Researcher: The target is a histidine-containing phosphotransfer (HPt) domain protein from Rhodobacterales, and the site is a surface formed by its helices. The binder is a nanobody.

Target sequence: MIDWDHIDQLRQELGRNEFLHVVTLFLDEVQEAFDRLKRATDAGQLRSDLHFLKGAALNLGFRDLAAKCRTDEAMLAAGRSDAVDLASIIDCFTRSRSAFLSGLDQRGETLPGAPAPGR

Starting nanobody: EVQLQESGGGLVQAGGSLRLSCAASGRTFLILYVGWFRQAPGKEREFVAEIDSVEGEKYYADSVKGRFTISRDNAKNTVYLQMNSLKPEDTAVYYCAAQSPLSMGGYYWGQGTQVTVSS

A model of the two together, with the target as the first chain:
Amino acid sequence: MIDWDHIDQLRQELGRNEFLHVVTLFLDEVQEAFDRLKRATDAGQLRSDLHFLKGAALNLGFRDLAAKCRTDEAMLAAGRSDAVDLASIIDCFTRSRSAFLSGLDQRGETLPGAPAPGR
Amino acid sequence: EVQLQESGGGLVQAGGSLRLSCAASGRTFLILYVGWFRQAPGKEREFVAEIDSVEGEKYYADSVKGRFTISRDNAKNTVYLQMNSLKPEDTAVYYCAAQSPLSMGGYYWGQGTQVTVSS
């Protein structure tokens, strides 16, 4: 689900403060892209949002999310917008985000402004 | 933010080859994709090729598939476009472009490099 080797390397290259800011930025932008997807967009916008989500997911190490975005982007390129399963992608993001935040917390990294566990 | 500098353009005979380079600088850790667009005189800018920043998955316009190869060198923050079997129709200004979460669905652009293919 999460490519922790990639995340650990990114943290090592950026240092703690810049790493936390970059990850927060990526998570915020991904959430905003999902909010757009939920609002019924045309096929061109949907393809553009999936392409963005794939790139962001790769950089967050969200391995499973990136794979789902890749599959659905390919479906759109083949004219199969009816085969895109937004609910499945949103579920994958939710599970990936939870696993990522838990993994960061276990590594002693808590994102600024992230919701505390149990609330 | 992100700066992009192209090089490698020039004049070449049909059937020849050129290699374009795009050196990225600044906050390069925010780059999701780097690629190439081109614009011939009097025409709209068109997509040529793109590579993701993490796994190196490559995307090509149909008009260049099999002739052009995109690649990257992470140590140099540089993306290359190897252009083989060049045709007069490939004559254009070639622009390096990068997508990031800060570009809000758009691209950062280089200044362009001229490629001229004589018949």
């Amino acid at each position: 689900m999460i490519d922790w080797d990639h995340i650990d390397q990114l943290r090592q290259e950026l240092g703690r403060n810049e790493f936390l800011h970059v990850v927060t930025l990526f998570l915020d932008e991904v959430q905003e892209a999902f909010d757009r997807l939920k609002r019924a967009t045309d096929a061109g916008q949907l393809r553009s949002d999936l392409h963005f989500l794939k790139g962001a997911a790769l950089n967050l190490g969200f391995r499973d999310l990136a794979a789902k975005c890749r599959t659905d982007e390919a479906m759109l390129a083949a004219g199969r917008s009816d085969a895109v399963d937004l609910a499945s992608i949103i579920d994958c993001f939710t599970r990936s985000r939870s696993a990522f935040l838990s993994g960061l917390d276990q590594r002693g990294e808590t994102l600024p402004g992230a919701p505390a566990p149990g609330r | 933010e992100v700066q992009l500098q192209e090089s490698g353009g020039g004049l070449v005979q049909a059937g020849g080859s050129l290699r374009l380079s795009c050196a990225a600088s600044g906050r390069t850790f925010l780059i999701l994709y780097v690629g190439w667009f081109r614009q011939a005189p009097g025409k709209e800018r068109e997509f040529v090729a793109e590579i993701d920043s993490v796994e190196g998955e490559k995307y090509y316009a149909d008009s260049v598939k099999g002739r052009f190869t995109i690649s990257r060198d992470n140590a140099k923050n540089t993306v290359y476009l190897q252009m083989n079997s060049l045709k007069p129709e490939d004559t254009a200004v070639y622009y390096c472009a990068a997508q990031s979460p800060l570009s809000m669905g758009g691209y950062y652009w280089g200044q362009g490099t001229q490629v001229t293919v004589s018949s």

How do they meet?

Modeller: All structures and effects here are model predictions, untested by experiment. Numbering runs sequentially along each chain, without an antibody scheme. CDR1 lies across the target's hydrophobic L14, V22, L25, F26 and F52. CDR2 meets target H51, K54, L58, N59 and R70, while CDR3 sits near target L25 and E29. This design is our current lead.

Researcher: What does V54->Y/L102->R do?

Modeller: Binder V54 rests against target H6, L58 and N59, and binder L102 against target L25. The mutant ranks worse. Y54 hydrogen-bonds to target D3 but leaves N59, which also loses its bond to binder S53. R102 gives up L25 and approaches target R36. Charge repulsion and lost packing may outweigh new backbone hydrogen bonds to target E29 and N59.

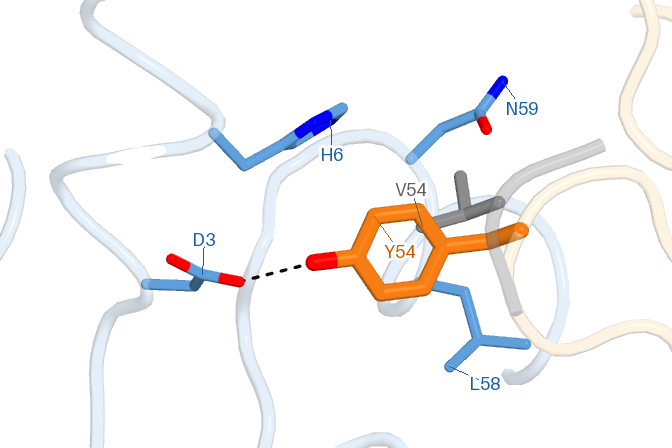
V54->Y with target D3, H6, L58 and N59, showing the old side chain in gray, the new in orange and target residues in blue. Throughout, dashed lines are the polar contacts of just the one model drawn; only those that persist from model to model count as bonds in the text.

Researcher: And F29->D/D52->P/V54->E/Y59->W?

Modeller: Binder F29 covers target L14, E18 and V22, D52 and V54 share target L58, and Y59 leans on target H51 while hydrogen-bonding to K54. This mutant ranks far worse. It cannot be placed reliably, so no contacts explain why, though aspartate seems ill suited to a greasy patch beside acidic E18.

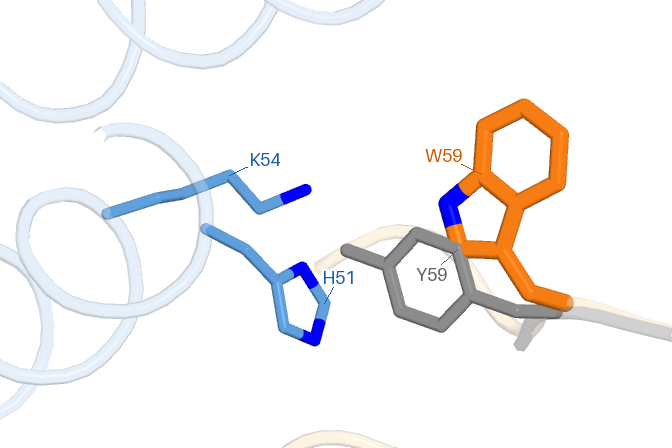
Y59->W, overlaid on the earlier design's pose, with target H51 and K54.

Researcher: What about L32->V/D52->G?

Modeller: Binder L32 touches target F26, F52 and G55, and D52 touches target L58. The pair is predicted to destabilize the complex. V32 no longer reaches F52, G52 makes no lasting contact, and binder E57 loses its salt bridge to target R70. Shortening both side chains probably leaves the interface less well filled.

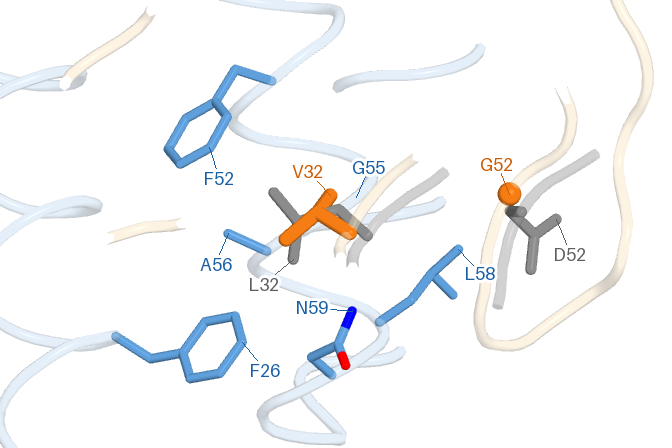
L32->V/D52->G with target F26, F52, G55, A56, L58 and N59.

Researcher: How does F29->P/E50->Y fare?

Modeller: Binder F29 sits on the target's L14 and V22 patch, and E50 hydrogen-bonds to target H51. The mutant underperforms badly in silico, with no dependable binding geometry. Proline might distort CDR1, or tyrosine might crowd H51, but the effects cannot be separated.

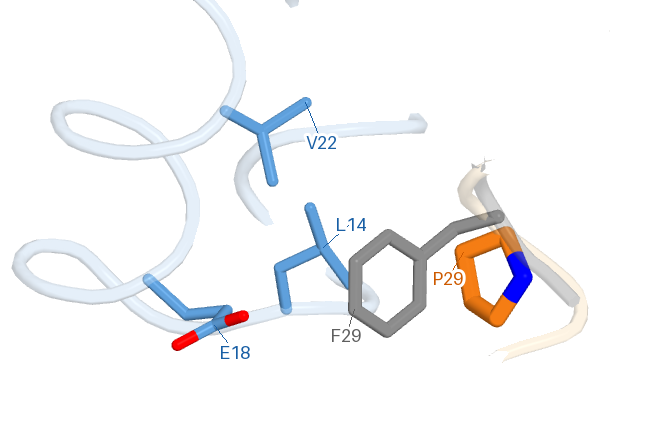
F29->P, overlaid on the earlier design's pose, with target L14, E18 and V22.

Researcher: What happens with L32->M/M104->R?

Modeller: Binder L32 lies against target F26, F52 and G55, while M104 has no consistent partner. These swaps are predicted to stabilize the complex, and both enter the current lead. M32 keeps leucine's contacts and adds target A56, and R104 forms a salt bridge with target E29, although binder S53 loses its hydrogen bond to target N59. Methionine's flexible reach, the new charge pair, or both could be responsible.

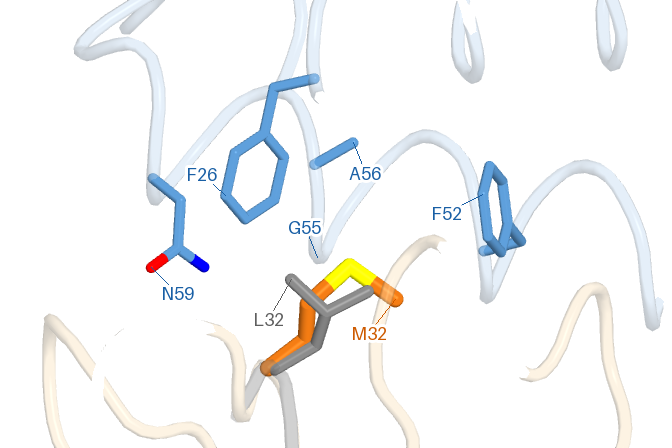
L32->M with target F26, F52, G55, A56 and N59.

Researcher: And V54->A/E57->Q?

Modeller: Binder V54 contacts target H6, L58 and N59, and E57 pairs with target R70. The result ranks far worse than the current lead. A54 retains only L58, and neutral Q57 lets go of R70. Binder F29, D52 and P101 also lose contact with target V22, L58 and E29, respectively, suggesting that the loosening spreads across the interface.

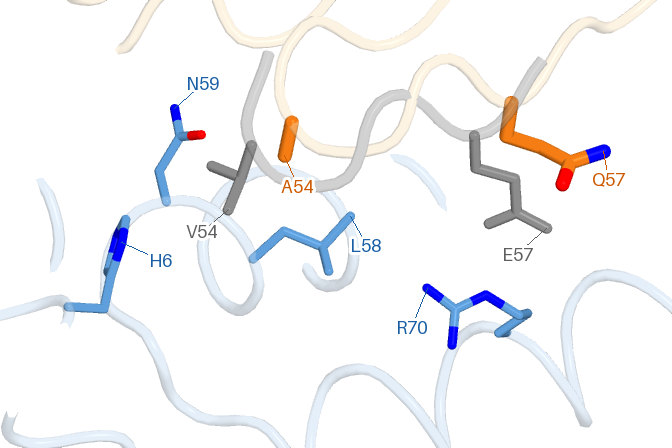
V54->A/E57->Q with target H6, L58, N59 and R70.

Researcher: What comes of R27->Y/Y33->W?

Modeller: Binder R27 makes a salt bridge with target E18. Y33 nestles against target H51 and G55 and hydrogen-bonds to their backbone. The swaps are predicted to destabilize the complex greatly. Y27 touches and hydrogen-bonds to E18 without pairing charges, while W33 bonds to H51 but loses G55. Binder E57 also lies less closely against target R70. New contacts from binder L30 to target F26 and Q99 to target F52 apparently cannot compensate.

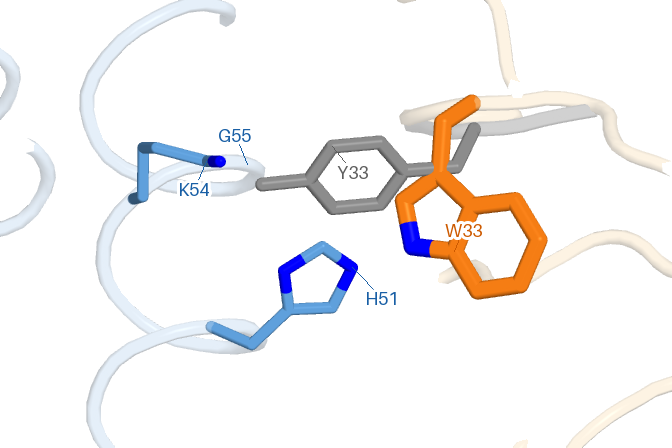
Y33->W with target H51, K54 and G55.

Researcher: What about Y33->W/E57->Y?

Modeller: Binder Y33 holds the target backbone at H51 and G55, and E57 pairs with target R70. This mutant also ranks far worse. W33 touches H51 without those backbone bonds, and Y57 touches R70 without a salt bridge. The same L30 and Q99 contacts appear. Tryptophan, bulkier and lacking tyrosine's hydroxyl, is the common suspect, although neither mutant isolates it.

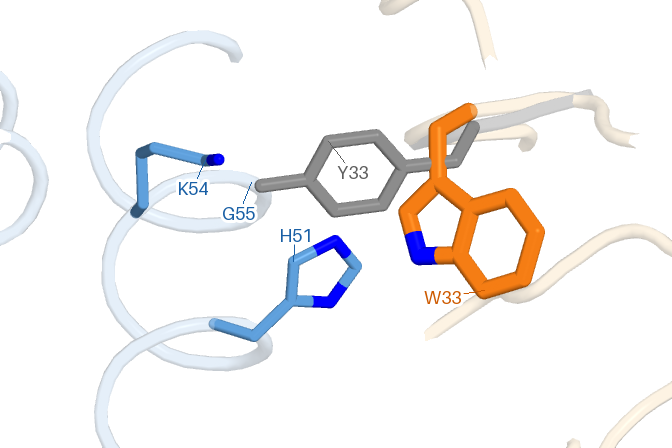
Y33->W in this mutant, beside target H51, K54 and G55.

Researcher: How does S100->T/L102->E compare?

Modeller: Binder S100 only grazes target F52, and L102 rests on target L25. The mutant outperforms the current lead in silico and replaces it. T100 still grazes F52, and E102 keeps L25. Meanwhile, binder R104 comes near the like-charged target R36, and E57 loses packing against target R70 but keeps the salt bridge. These contacts do not explain the gain, though an acid may suit the neighborhood of R36.

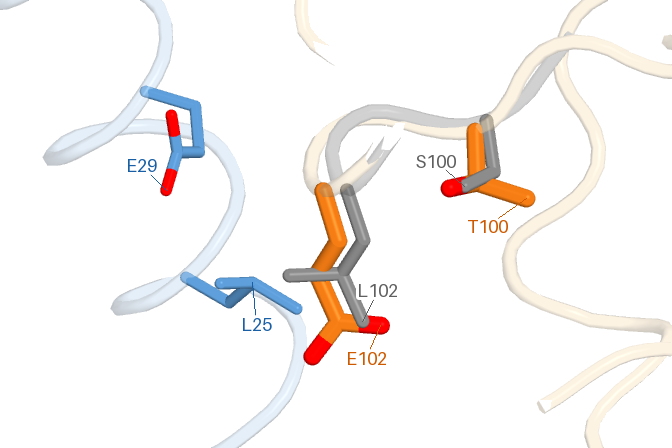
S100->T/L102->E with target L25 and E29.

Researcher: And F29->Y/Y107->H?

Modeller: Binder F29 covers target L14, E18 and V22, while Y107 has no regular target contact. The ranking is essentially unchanged, so neither swap is kept. Y29 preserves the packing and adds a hydrogen bond to E18, and H107 remains unengaged. The new bond may do little more than replace one with water.

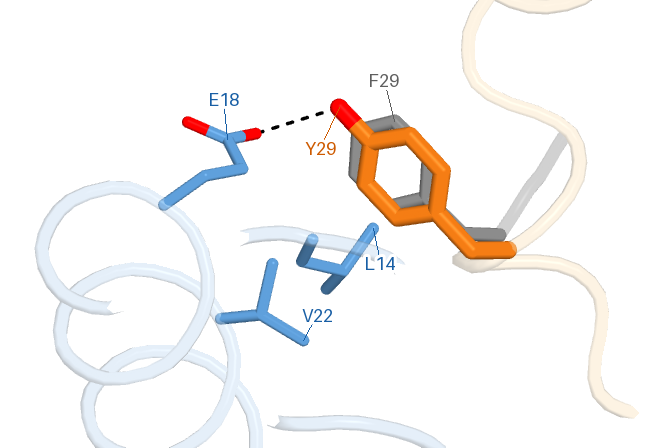
F29->Y with target L14, E18 and V22.

Researcher: What does F29->Y/D52->E/K58->L/S103->T do?

Modeller: Binder F29 occupies that same patch, D52 touches target L58, and neither K58 nor S103 has a persistent partner. The combination ranks better, and all four swaps join the current lead. Y29 again bonds to target E18, binder E52 keeps target L58, and binder L58 and T103 stay unengaged. Since the previous mutant had that bond without a gain, the other swaps may contribute, but the contacts do not show how.

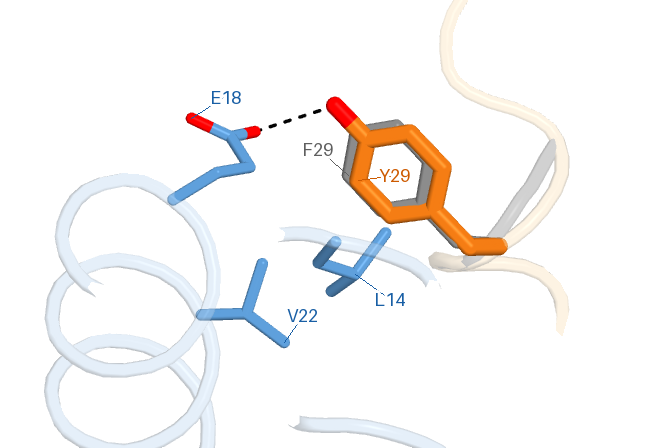
F29->Y in this mutant, beside target L14, E18 and V22.

Researcher: What about Y29->L/G105->L?

Modeller: Binder Y29 spans target L14, E18 and V22, while G105 just brushes target S48 and F52. The mutant performs about equally in silico, and the current lead stays. L29 keeps only L14, whereas L105 reaches target R36, S48, D49 and F52, and binder R104 adds target E32. Gains in CDR3 may offset losses in CDR1.

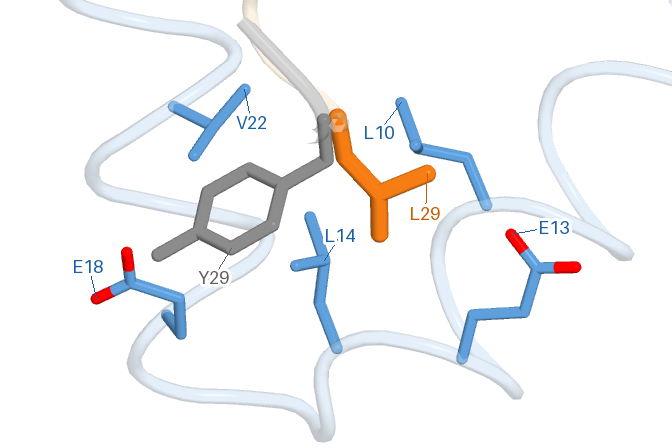
Y29->L with target L10, E13, L14, E18 and V22.

Researcher: How does S53->T/G56->N/E57->T/Y107->H fare?

Modeller: Binder S53 skims target N59, E57 pairs with target R70, and G56 and Y107 have no settled partners. It ranks about level and is not carried forward. None of the new residues engages the target consistently, though binder R104 picks up target E32. Losing the salt bridge may be tolerable because binder E55 also pairs with R70.

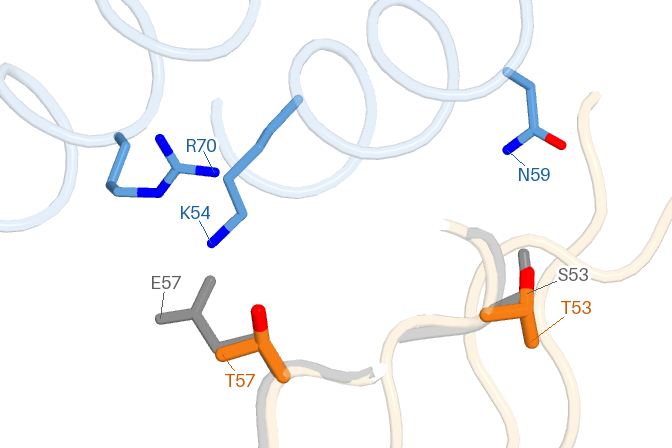
S53->T/E57->T with target K54, N59 and R70.

Researcher: And S53->T/E57->T alone?

Modeller: Again, binder S53 lightly touches target N59, and E57 pairs with target R70. Predicted stability hardly moves, leaving the current lead in place. T53 skims N59, and T57 loses R70. That salt bridge looks dispensable here, which suggests that V54->A and Y33->W mattered more than their partner swaps at position 57, although those mutants had a different background.

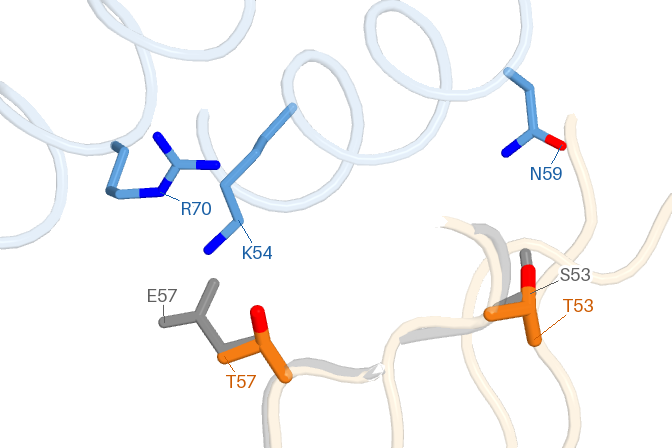
S53->T/E57->T in this mutant, beside target K54, N59 and R70.

Researcher: What happens with E50->S/P101->I?

Modeller: Binder E50 hydrogen-bonds to target H51, and P101 lies against target L25, F26 and E29. The mutant ranks about the same and is not adopted. S50 loses H51, while I101 keeps proline's contacts and adds target F52. Extra packing may balance the lost bond, or neither may matter much.

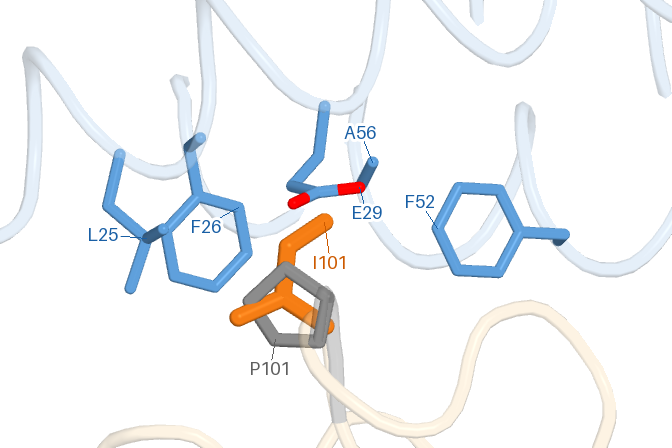
P101->I with target L25, F26, E29, F52 and A56.

Researcher: And R27->D/L30->T/M32->N/E52->Y?

Modeller: Binder R27 pairs with target E18 and hydrogen-bonds to H21. L30 touches target V22 and L25, M32 fits against target F26, F52, G55 and A56, and E52 meets target L58. The mutant underperforms severely in silico, and no trustworthy placement emerges. Plausibly, D27 repels E18, while polar T30 and N32 serve the hydrophobic surface poorly.

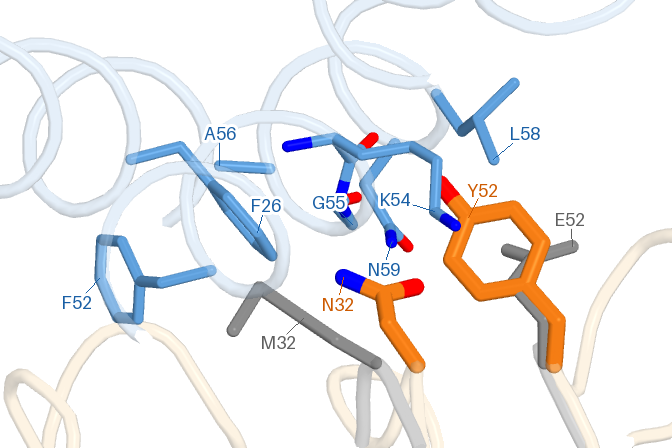
M32->N/E52->Y, overlaid on the earlier design's pose, with target F26, F52, K54, G55, A56, L58 and N59.

Researcher: Which design is best overall?

Modeller: The one carrying F29->Y/L32->M/D52->E/K58->L/S100->T/L102->E/S103->T/M104->R. It ranks far better than the start, and its interface is predicted with confidence.

Final nanobody: EVQLQESGGGLVQAGGSLRLSCAASGRTYLIMYVGWFRQAPGKEREFVAEIESVEGELYYADSVKGRFTISRDNAKNTVYLQMNSLKPEDTAVYYCAAQTPETRGGYYWGQGTQVTVSS

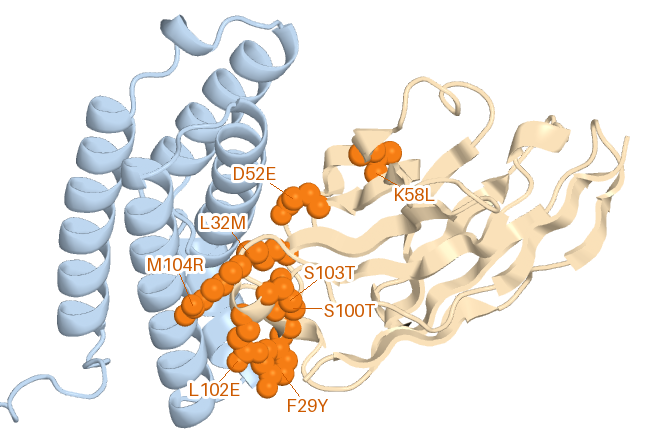
The final complex, with the target pale blue, the binder pale orange and side chains that differ from the start as orange spheres.

Researcher: So what does this target want from a binder?

Modeller: The predictions favor hydrophobic coverage by CDR1: an aromatic ring at 29 over target L14 and V22, leucine at 30 beside target L25, and a long nonpolar side chain such as methionine at 32 against target F26 and F52. They also favor keeping binder Y33 bonded to the target backbone and V54 against target H6, L58 and N59. Around these, the preferred design pairs binder R27 with target E18, R104 with target E29, and E55 with target R70. Binder positions 50, 53, 57, 101 and 107 appear more forgiving.

The predictions disfavor mutants that put aspartate or proline at 29, shorten 32 or 54, make the CDR1 hydrophobic residues small and polar, replace R27, or introduce tryptophan at 33 or arginine at 102. Every swap comes with others, so each of these preferences remains an inference.